How can a nanobody grip a surface where charged side chains and exposed backbone lie right beside nonpolar rings? A binder here has to replace the hydrogen bonds of the water it displaces while also fitting closely against the oily parts. The site is a patch of strands and loops on the phenylalanyl-tRNA synthetase alpha subunit from Cytophagales.

Target sequence: MKKDINFPQIEDVFVSVVKDDEGWKVYLLNRTDKSLETVMVTSKGYGVKDGKEQKTSVLRHMMPKIEAGEYALVEPIAEEVFHLNNEYWVSFFIDGQLYDKKYIFVPETIIKENLSFIPELKLQGVLHQ

Starting nanobody: DVQLQESGGGLVQAGGSLRLSCAASGSVDDFNSMGWWRQAPGKEREFVARIFAGGYTLLADSVKGRFTISIDSAENTLALQMNRLKPEDTAVYYCFARDETRYWGQGTQVTVSS

Predicted complex (target, then binder):
Amino acid sequence: MKKDINFPQIEDVFVSVVKDDEGWKVYLLNRTDKSLETVMVTSKGYGVKDGKEQKTSVLRHMMPKIEAGEYALVEPIAEEVFHLNNEYWVSFFIDGQLYDKKYIFVPETIIKENLSFIPELKLQGVLHQ
Amino acid sequence: DVQLQESGGGLVQAGGSLRLSCAASGSVDDFNSMGWWRQAPGKEREFVARIFAGGYTLLADSVKGRFTISIDSAENTLALQMNRLKPEDTAVYYCFARDETRYWGQGTQVTVSS
Repeated sequence: MKKDINFPQIEDVFVSVVKDDEGWKVYLLNRTDKSLETVMVTSKGYGVKDGKEQKTSVLRHMMPKIEAGEYALVEPIAEEVFHLNNEYWVSFFIDGQLYDKKYIFVPETIIKENLSFIPELKLQGVLHQ
Repeated sequence: DVQLQESGGGLVQAGGSLRLSCAASGSVDDFNSMGWWRQAPGKEREFVARIFAGGYTLLADSVKGRFTISIDSAENTLALQMNRLKPEDTAVYYCFARDETRYWGQGTQVTVSS
């Protein structure tokens, strides 16, 4: 019986929800000095509204490579789901080492008060640490 | 159509310094980011340094503390100050700029002799 695999923690890889002229979009930002290889993102929304459970479809995205300092569009996101938990489970390799991290935008996260400048896109957005 | 032209490359002894410049045909302040990549013979192109709108910078671990990236808006240039050069820094250095599109320069050779 082998032990649980220890995944190293990820710093400098971020998920951001940004607003442009077409609406809101989710981006993955690579602020490391390395390429992210075989990037997988699984997104889902879930929560409770008016006493009822709500869930979105589970969507999966694959991006072969995100170079150092680059970004990738994950998916558009609609304001109608901002009241849910919007979860992004991200995995990738750096130099053959597997990393993963779950990013959750809880209700009240994607709001104007939390917008900041996202330099990579020259747009305003909410950056999940 | 954006054109990027590097200058400042050359031969230098280990421990020396060089300053690379990159002139752009468009305003350097209009890009989301600008930067430098390098390619040694027989190797893949590798990241060196990048500066984003607003002044945020990113440097490769191998050059942190030795290289500094900057934009001179008055001269409309991107610069890379390279100090304490090592033979491992020998490569063709490419200027890079990004808005919705990626733009690359033609490259300038830097050779560091031991």

All structures and binding outcomes here come from computer prediction, and none has been measured. Residues are numbered sequentially along each chain, not by an antibody scheme. Mutations are always in the binder and are made on the current lead, initially the starting nanobody.

What does Phe52→Trp + Tyr56→Phe do in CDR2, where Phe52 rests against the target's Gly69, Pro119 and Glu120, and Tyr56 against its Arg31? The pair is predicted to be harmful and is dropped. The variant cannot be placed reliably on the target. Tryptophan may be too bulky here, but the two effects cannot be separated.

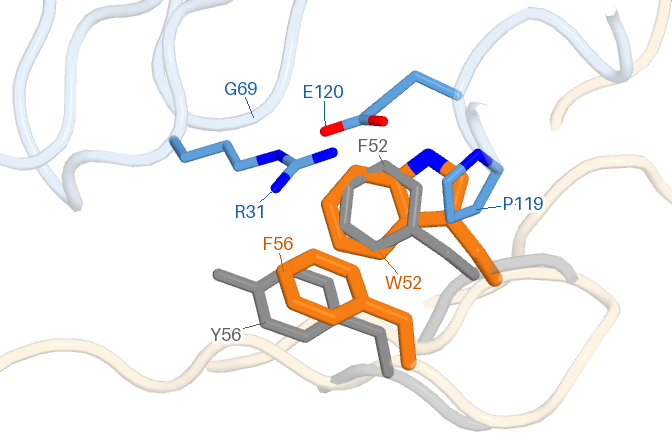
Phe52→Trp + Tyr56→Phe, with old side chains gray, new ones orange, and target Arg31, Gly69, Pro119 and Glu120 blue. Dashes in these pictures mark polar contacts in a single prediction; the text follows the consensus of the predictions, so the two can differ.

Does Leu59→Phe matter, given that this CDR2 leucine only grazes target Asp33? It is predicted to be harmful, so leucine stays. No dependable binding arrangement emerges, and the faint original contact does not explain why.

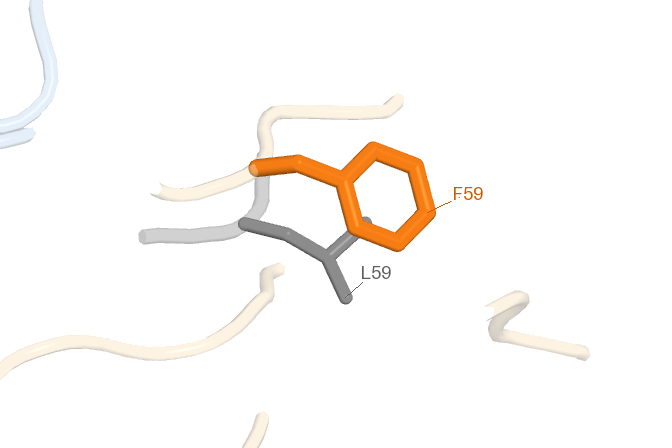
Leu59→Phe, with no target residue near enough to draw.

What follows from Tyr56→Asp, which removes the ring lying against target Arg31? The mutation is predicted to be helpful, and this variant becomes the current lead. Asp56 just brushes target Pro119 and forms no salt bridge with Arg31, so the benefit may come from shedding the ring.

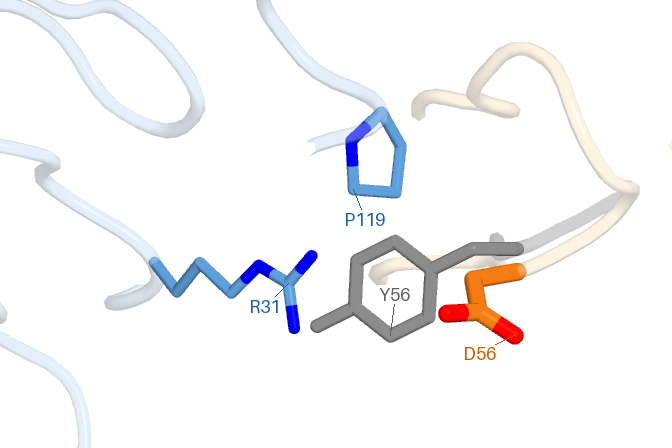
Tyr56→Asp beside target Arg31 and Pro119.

How does Phe52→Tyr + Arg102→Lys fare, when Phe52 sits on target Pro119 and Glu120, and Arg102 in CDR3 forms a salt bridge with target Glu70? Together they are predicted to be helpful, and both are carried forward. Tyr52 keeps the ring contacts and adds a hydrogen bond to the backbone of target Gly69. Lys102 only skims target Glu67 and Glu70, and binder Ala53 loses contact with target Phe117. The new hydrogen bond plausibly outweighs these losses, though neither mutation is tested alone.

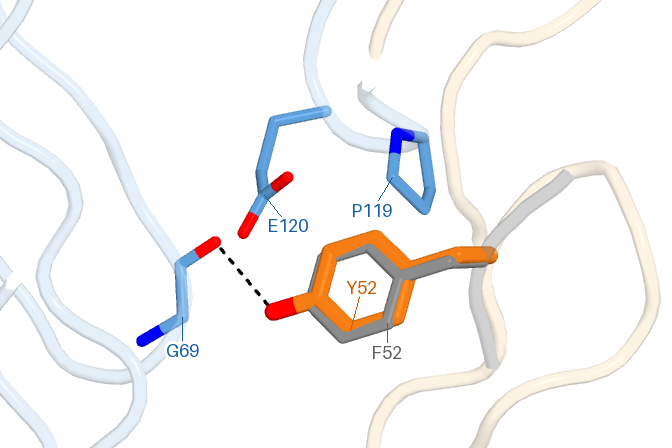
Phe52→Tyr with target Gly69, Pro119 and Glu120.

What happens with Asp56→Thr, at a position now only in light contact with target Pro119? The swap is predicted to be harmless but brings no gain, and the current lead keeps Asp56. Threonine makes no lasting target contact, which suggests that a small polar residue serves here with or without a charge.

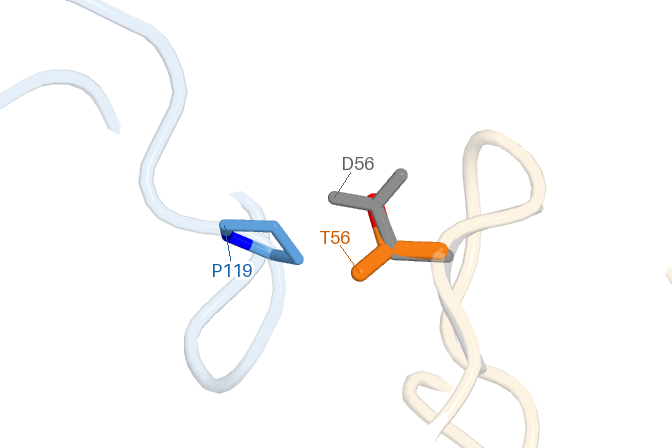
Asp56→Thr near target Pro119.

What about Tyr52→Asp + Ala53→Val in CDR2? Tyr52 bonds to target Gly69 and covers Pro119 and Glu120, while Ala53 touches target Lys122. This combination is predicted to be very harmful and is discarded. The variant has no well-defined place on the target. A likely cause is trading the ring for a negative charge near target Glu120, although this pair alone cannot assign blame.

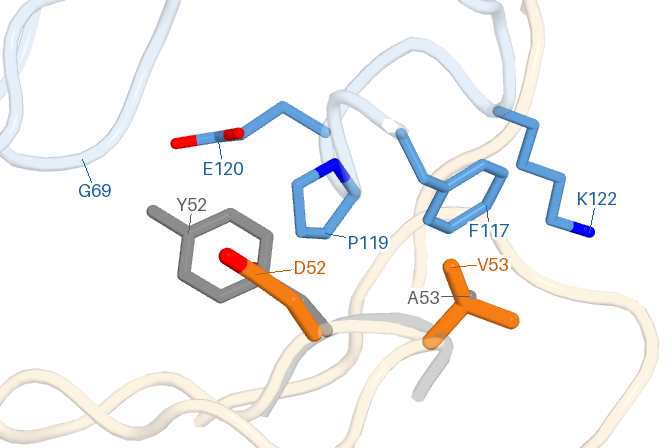
Tyr52→Asp + Ala53→Val among target Gly69, Phe117, Pro119, Glu120 and Lys122.

How does the site respond to Ala53→Arg, which replaces the methyl group touching target Lys122? Arginine is predicted to be severely harmful, leaving the current lead unchanged. No reliable complex is obtained. The long, positive side chain may crowd the site and be repelled by the lysine.

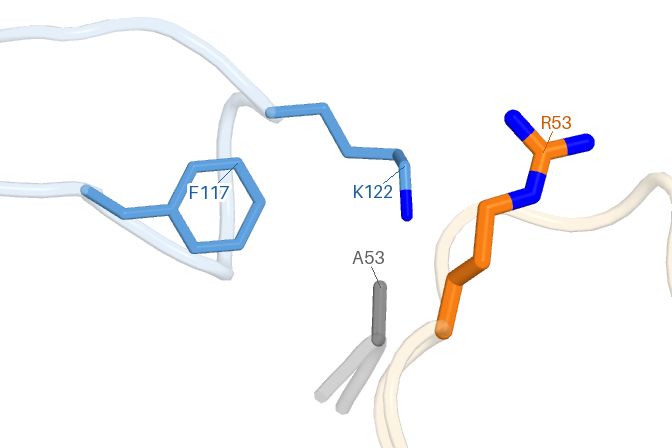
Ala53→Arg with target Phe117 and Lys122.

And Ala53→Val by itself, starting from the same contact with target Lys122? It is predicted to be helpful and joins the current lead. Valine reaches target Phe117 and Pro119 as well as Lys122, probably filling a small nonpolar hollow. Binder Asp30 regains a backbone hydrogen bond to target Lys122, and binder Lys102 gains a salt bridge with target Glu67. This points to Tyr52→Asp as the damaging part of the earlier pair.

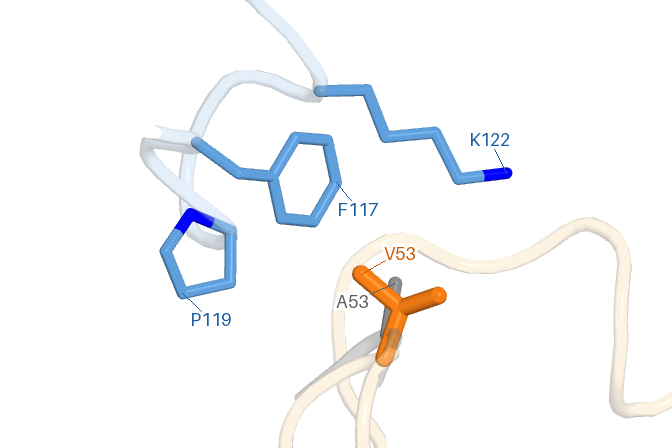
Ala53→Val with target Phe117, Pro119 and Lys122.

What is the effect of Asp30→Glu + Arg50→His? Asp30 in CDR1 makes that backbone bond to target Lys122. Arg50 in CDR2 bonds to the backbone of target Ala68, lies against Gly69 and pairs with Glu70. The variant is predicted to be very harmful and is set aside. Glu30 preserves the backbone bond, but His50 keeps only the Gly69 contact. Binder Tyr52 also leaves target Pro119, and Lys102 loses its salt bridge. Histidine, shorter than arginine and mostly neutral, is the likelier culprit.

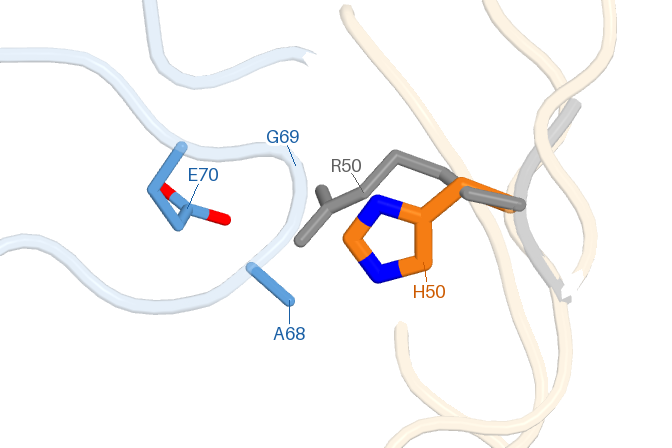
Arg50→His with target Ala68, Gly69 and Glu70.

Where does Phe31→Tyr + Asn32→Leu take CDR1? Phe31 scarcely meets target Lys122, while Asn32 hydrogen-bonds to the backbone of target Glu120 and nestles against Glu120 and Lys122. The two are predicted to be harmful and are not kept. Tyr31 has no stable partner, and Leu32 touches target Leu121 and Lys122 without the hydrogen bond. Binder Asp30 loses its bond too, and Val53 slips off target Phe117 and Pro119. Removing a polar anchor may shift both loops, though Tyr31 could contribute.

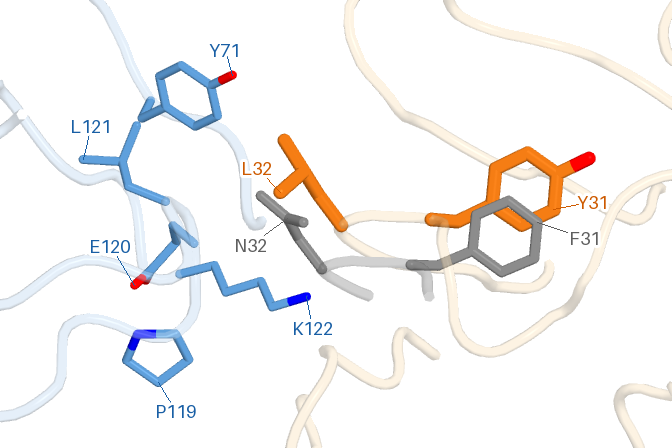
Phe31→Tyr + Asn32→Leu with target Tyr71, Pro119, Glu120, Leu121 and Lys122.

What comes of Val53→Ala + Lys102→Pro, when Val53 contacts target Phe117, Pro119 and Lys122, and Lys102 pairs with target Glu67? The change is predicted to be harmful, so the current lead stands. Alanine retains only the Lys122 contact, proline holds none steadily, and binder Asn32 stops packing against target Glu120. The lost nonpolar contact fits valine's earlier advantage, while proline's share is unknown.

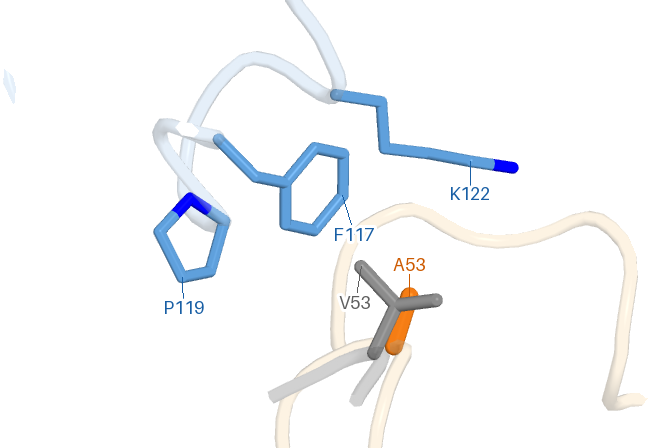
Val53→Ala with target Phe117, Pro119 and Lys122.

What does Asn32→Ser do to the residue that bonds to target Glu120 and lies against Glu120 and Lys122? It is predicted to be harmless, about level with the current lead, which retains Asn32. Serine keeps the backbone bond and both contacts, though binder Val53 parts from target Lys122. Set beside leucine, this suggests that hydrogen bonding matters more than the exact side chain.

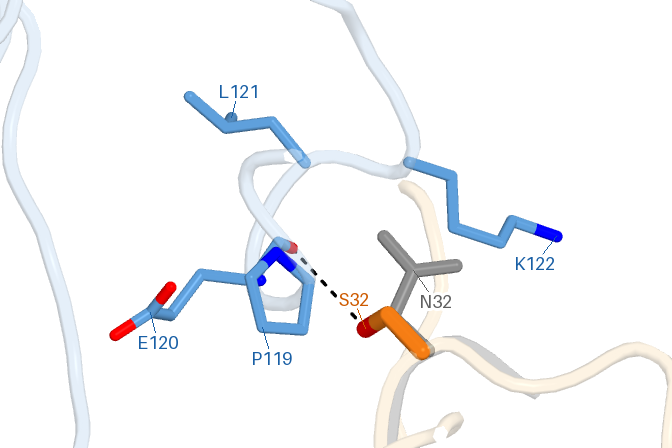
Asn32→Ser with target Pro119, Glu120, Leu121 and Lys122.

How does Asp99→Thr + Thr101→Asn play out in CDR3, where Asp99 grazes target Tyr71 and Thr101 has no persistent target contact? The pair is predicted to be helpful and enters the current lead. Thr99 still only grazes Tyr71, and Asn101 finds no steady partner. Binder Val53 loses contact with target Lys122, and Lys102 loses its bridge to target Glu67. The contacts do not explain the gain.

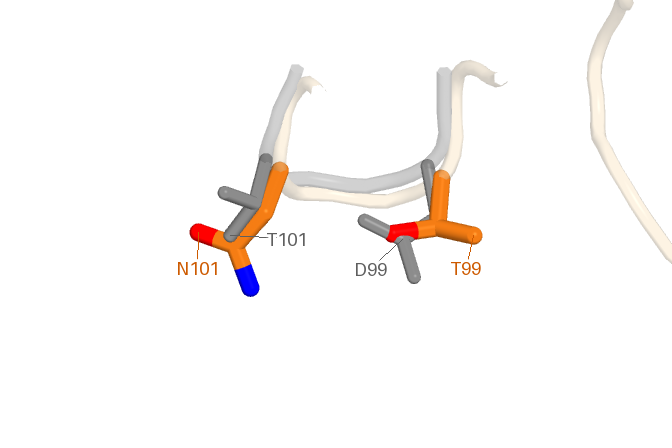
Asp99→Thr + Thr101→Asn, with no target residue close enough to show.

What results from Leu58→Asp + Leu59→Trp in CDR2, where Leu58 leans on target Arg31 and Thr32, and Leu59 brushes target Asp33? This variant is predicted to be very harmful and is rejected. Its position on the target is uncertain. Aspartate may sacrifice packing and tryptophan may be too large, as the earlier phenylalanine at 59 hints.

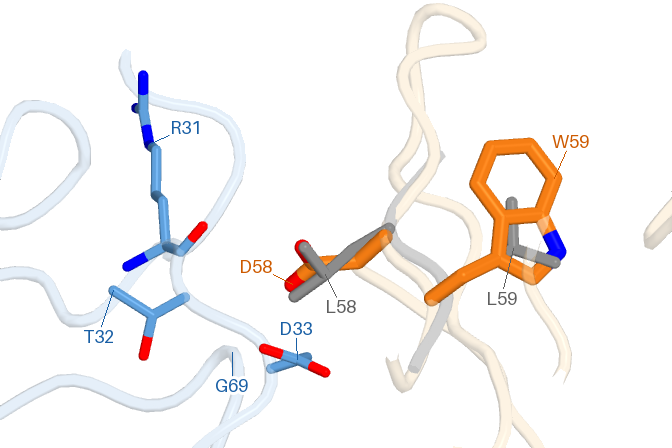
Leu58→Asp + Leu59→Trp, laid onto the earlier design's pose, with target Arg31, Thr32, Asp33 and Gly69.

What if the same contact with target Arg31 and Thr32 is changed by Leu58→Phe? This is predicted to be strongly harmful, and leucine remains. Again no trustworthy complex emerges. Since phenylalanine is also nonpolar, the position probably depends on leucine's size and shape.

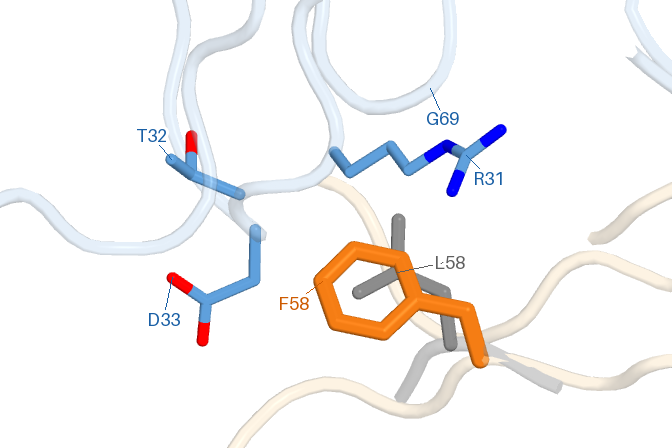
Leu58→Phe with target Arg31, Thr32, Asp33 and Gly69.

The best design overall carries Phe52→Tyr + Ala53→Val + Tyr56→Asp + Asp99→Thr + Thr101→Asn + Arg102→Lys. It is predicted to be far better than the start, and its interface is modelled with confidence.

Final sequence: DVQLQESGGGLVQAGGSLRLSCAASGSVDDFNSMGWWRQAPGKEREFVARIYVGGDTLLADSVKGRFTISIDSAENTLALQMNRLKPEDTAVYYCFARTENKYWGQGTQVTVSS

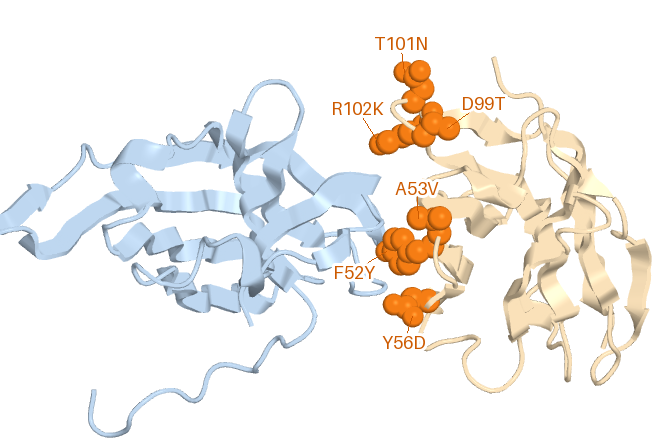
The whole final complex, with the target pale blue, the binder pale orange and side chains that differ from the start as orange spheres.

The predictions favor a binder that hydrogen-bonds to this target's exposed backbone. Binder Arg50 reaches target Ala68 while pairing with Glu70, binder Tyr52 reaches target Gly69 while covering Pro119 and Glu120, and asparagine or serine at 32 reaches target Glu120. Compact nonpolar side chains complete the fit: valine at 53 against target Phe117 and Pro119, and leucine at 58 against target Arg31 and Thr32. A small polar residue suits position 56, and the binder's Thr99 and Asn101 are favored as a pair for unclear reasons.

Binder Asp30 adds a backbone bond to target Lys122. Binder Arg98 engages target Glu70 and Tyr71, and framework Trp37, Phe47 and Asp61 also meet the target, though these four are never varied. The predictions argue against arginine at 53 and phenylalanine at 58 or 59. Less directly, from paired mutations, they disfavor aspartate or tryptophan at 52, histidine at 50 and leucine at 32.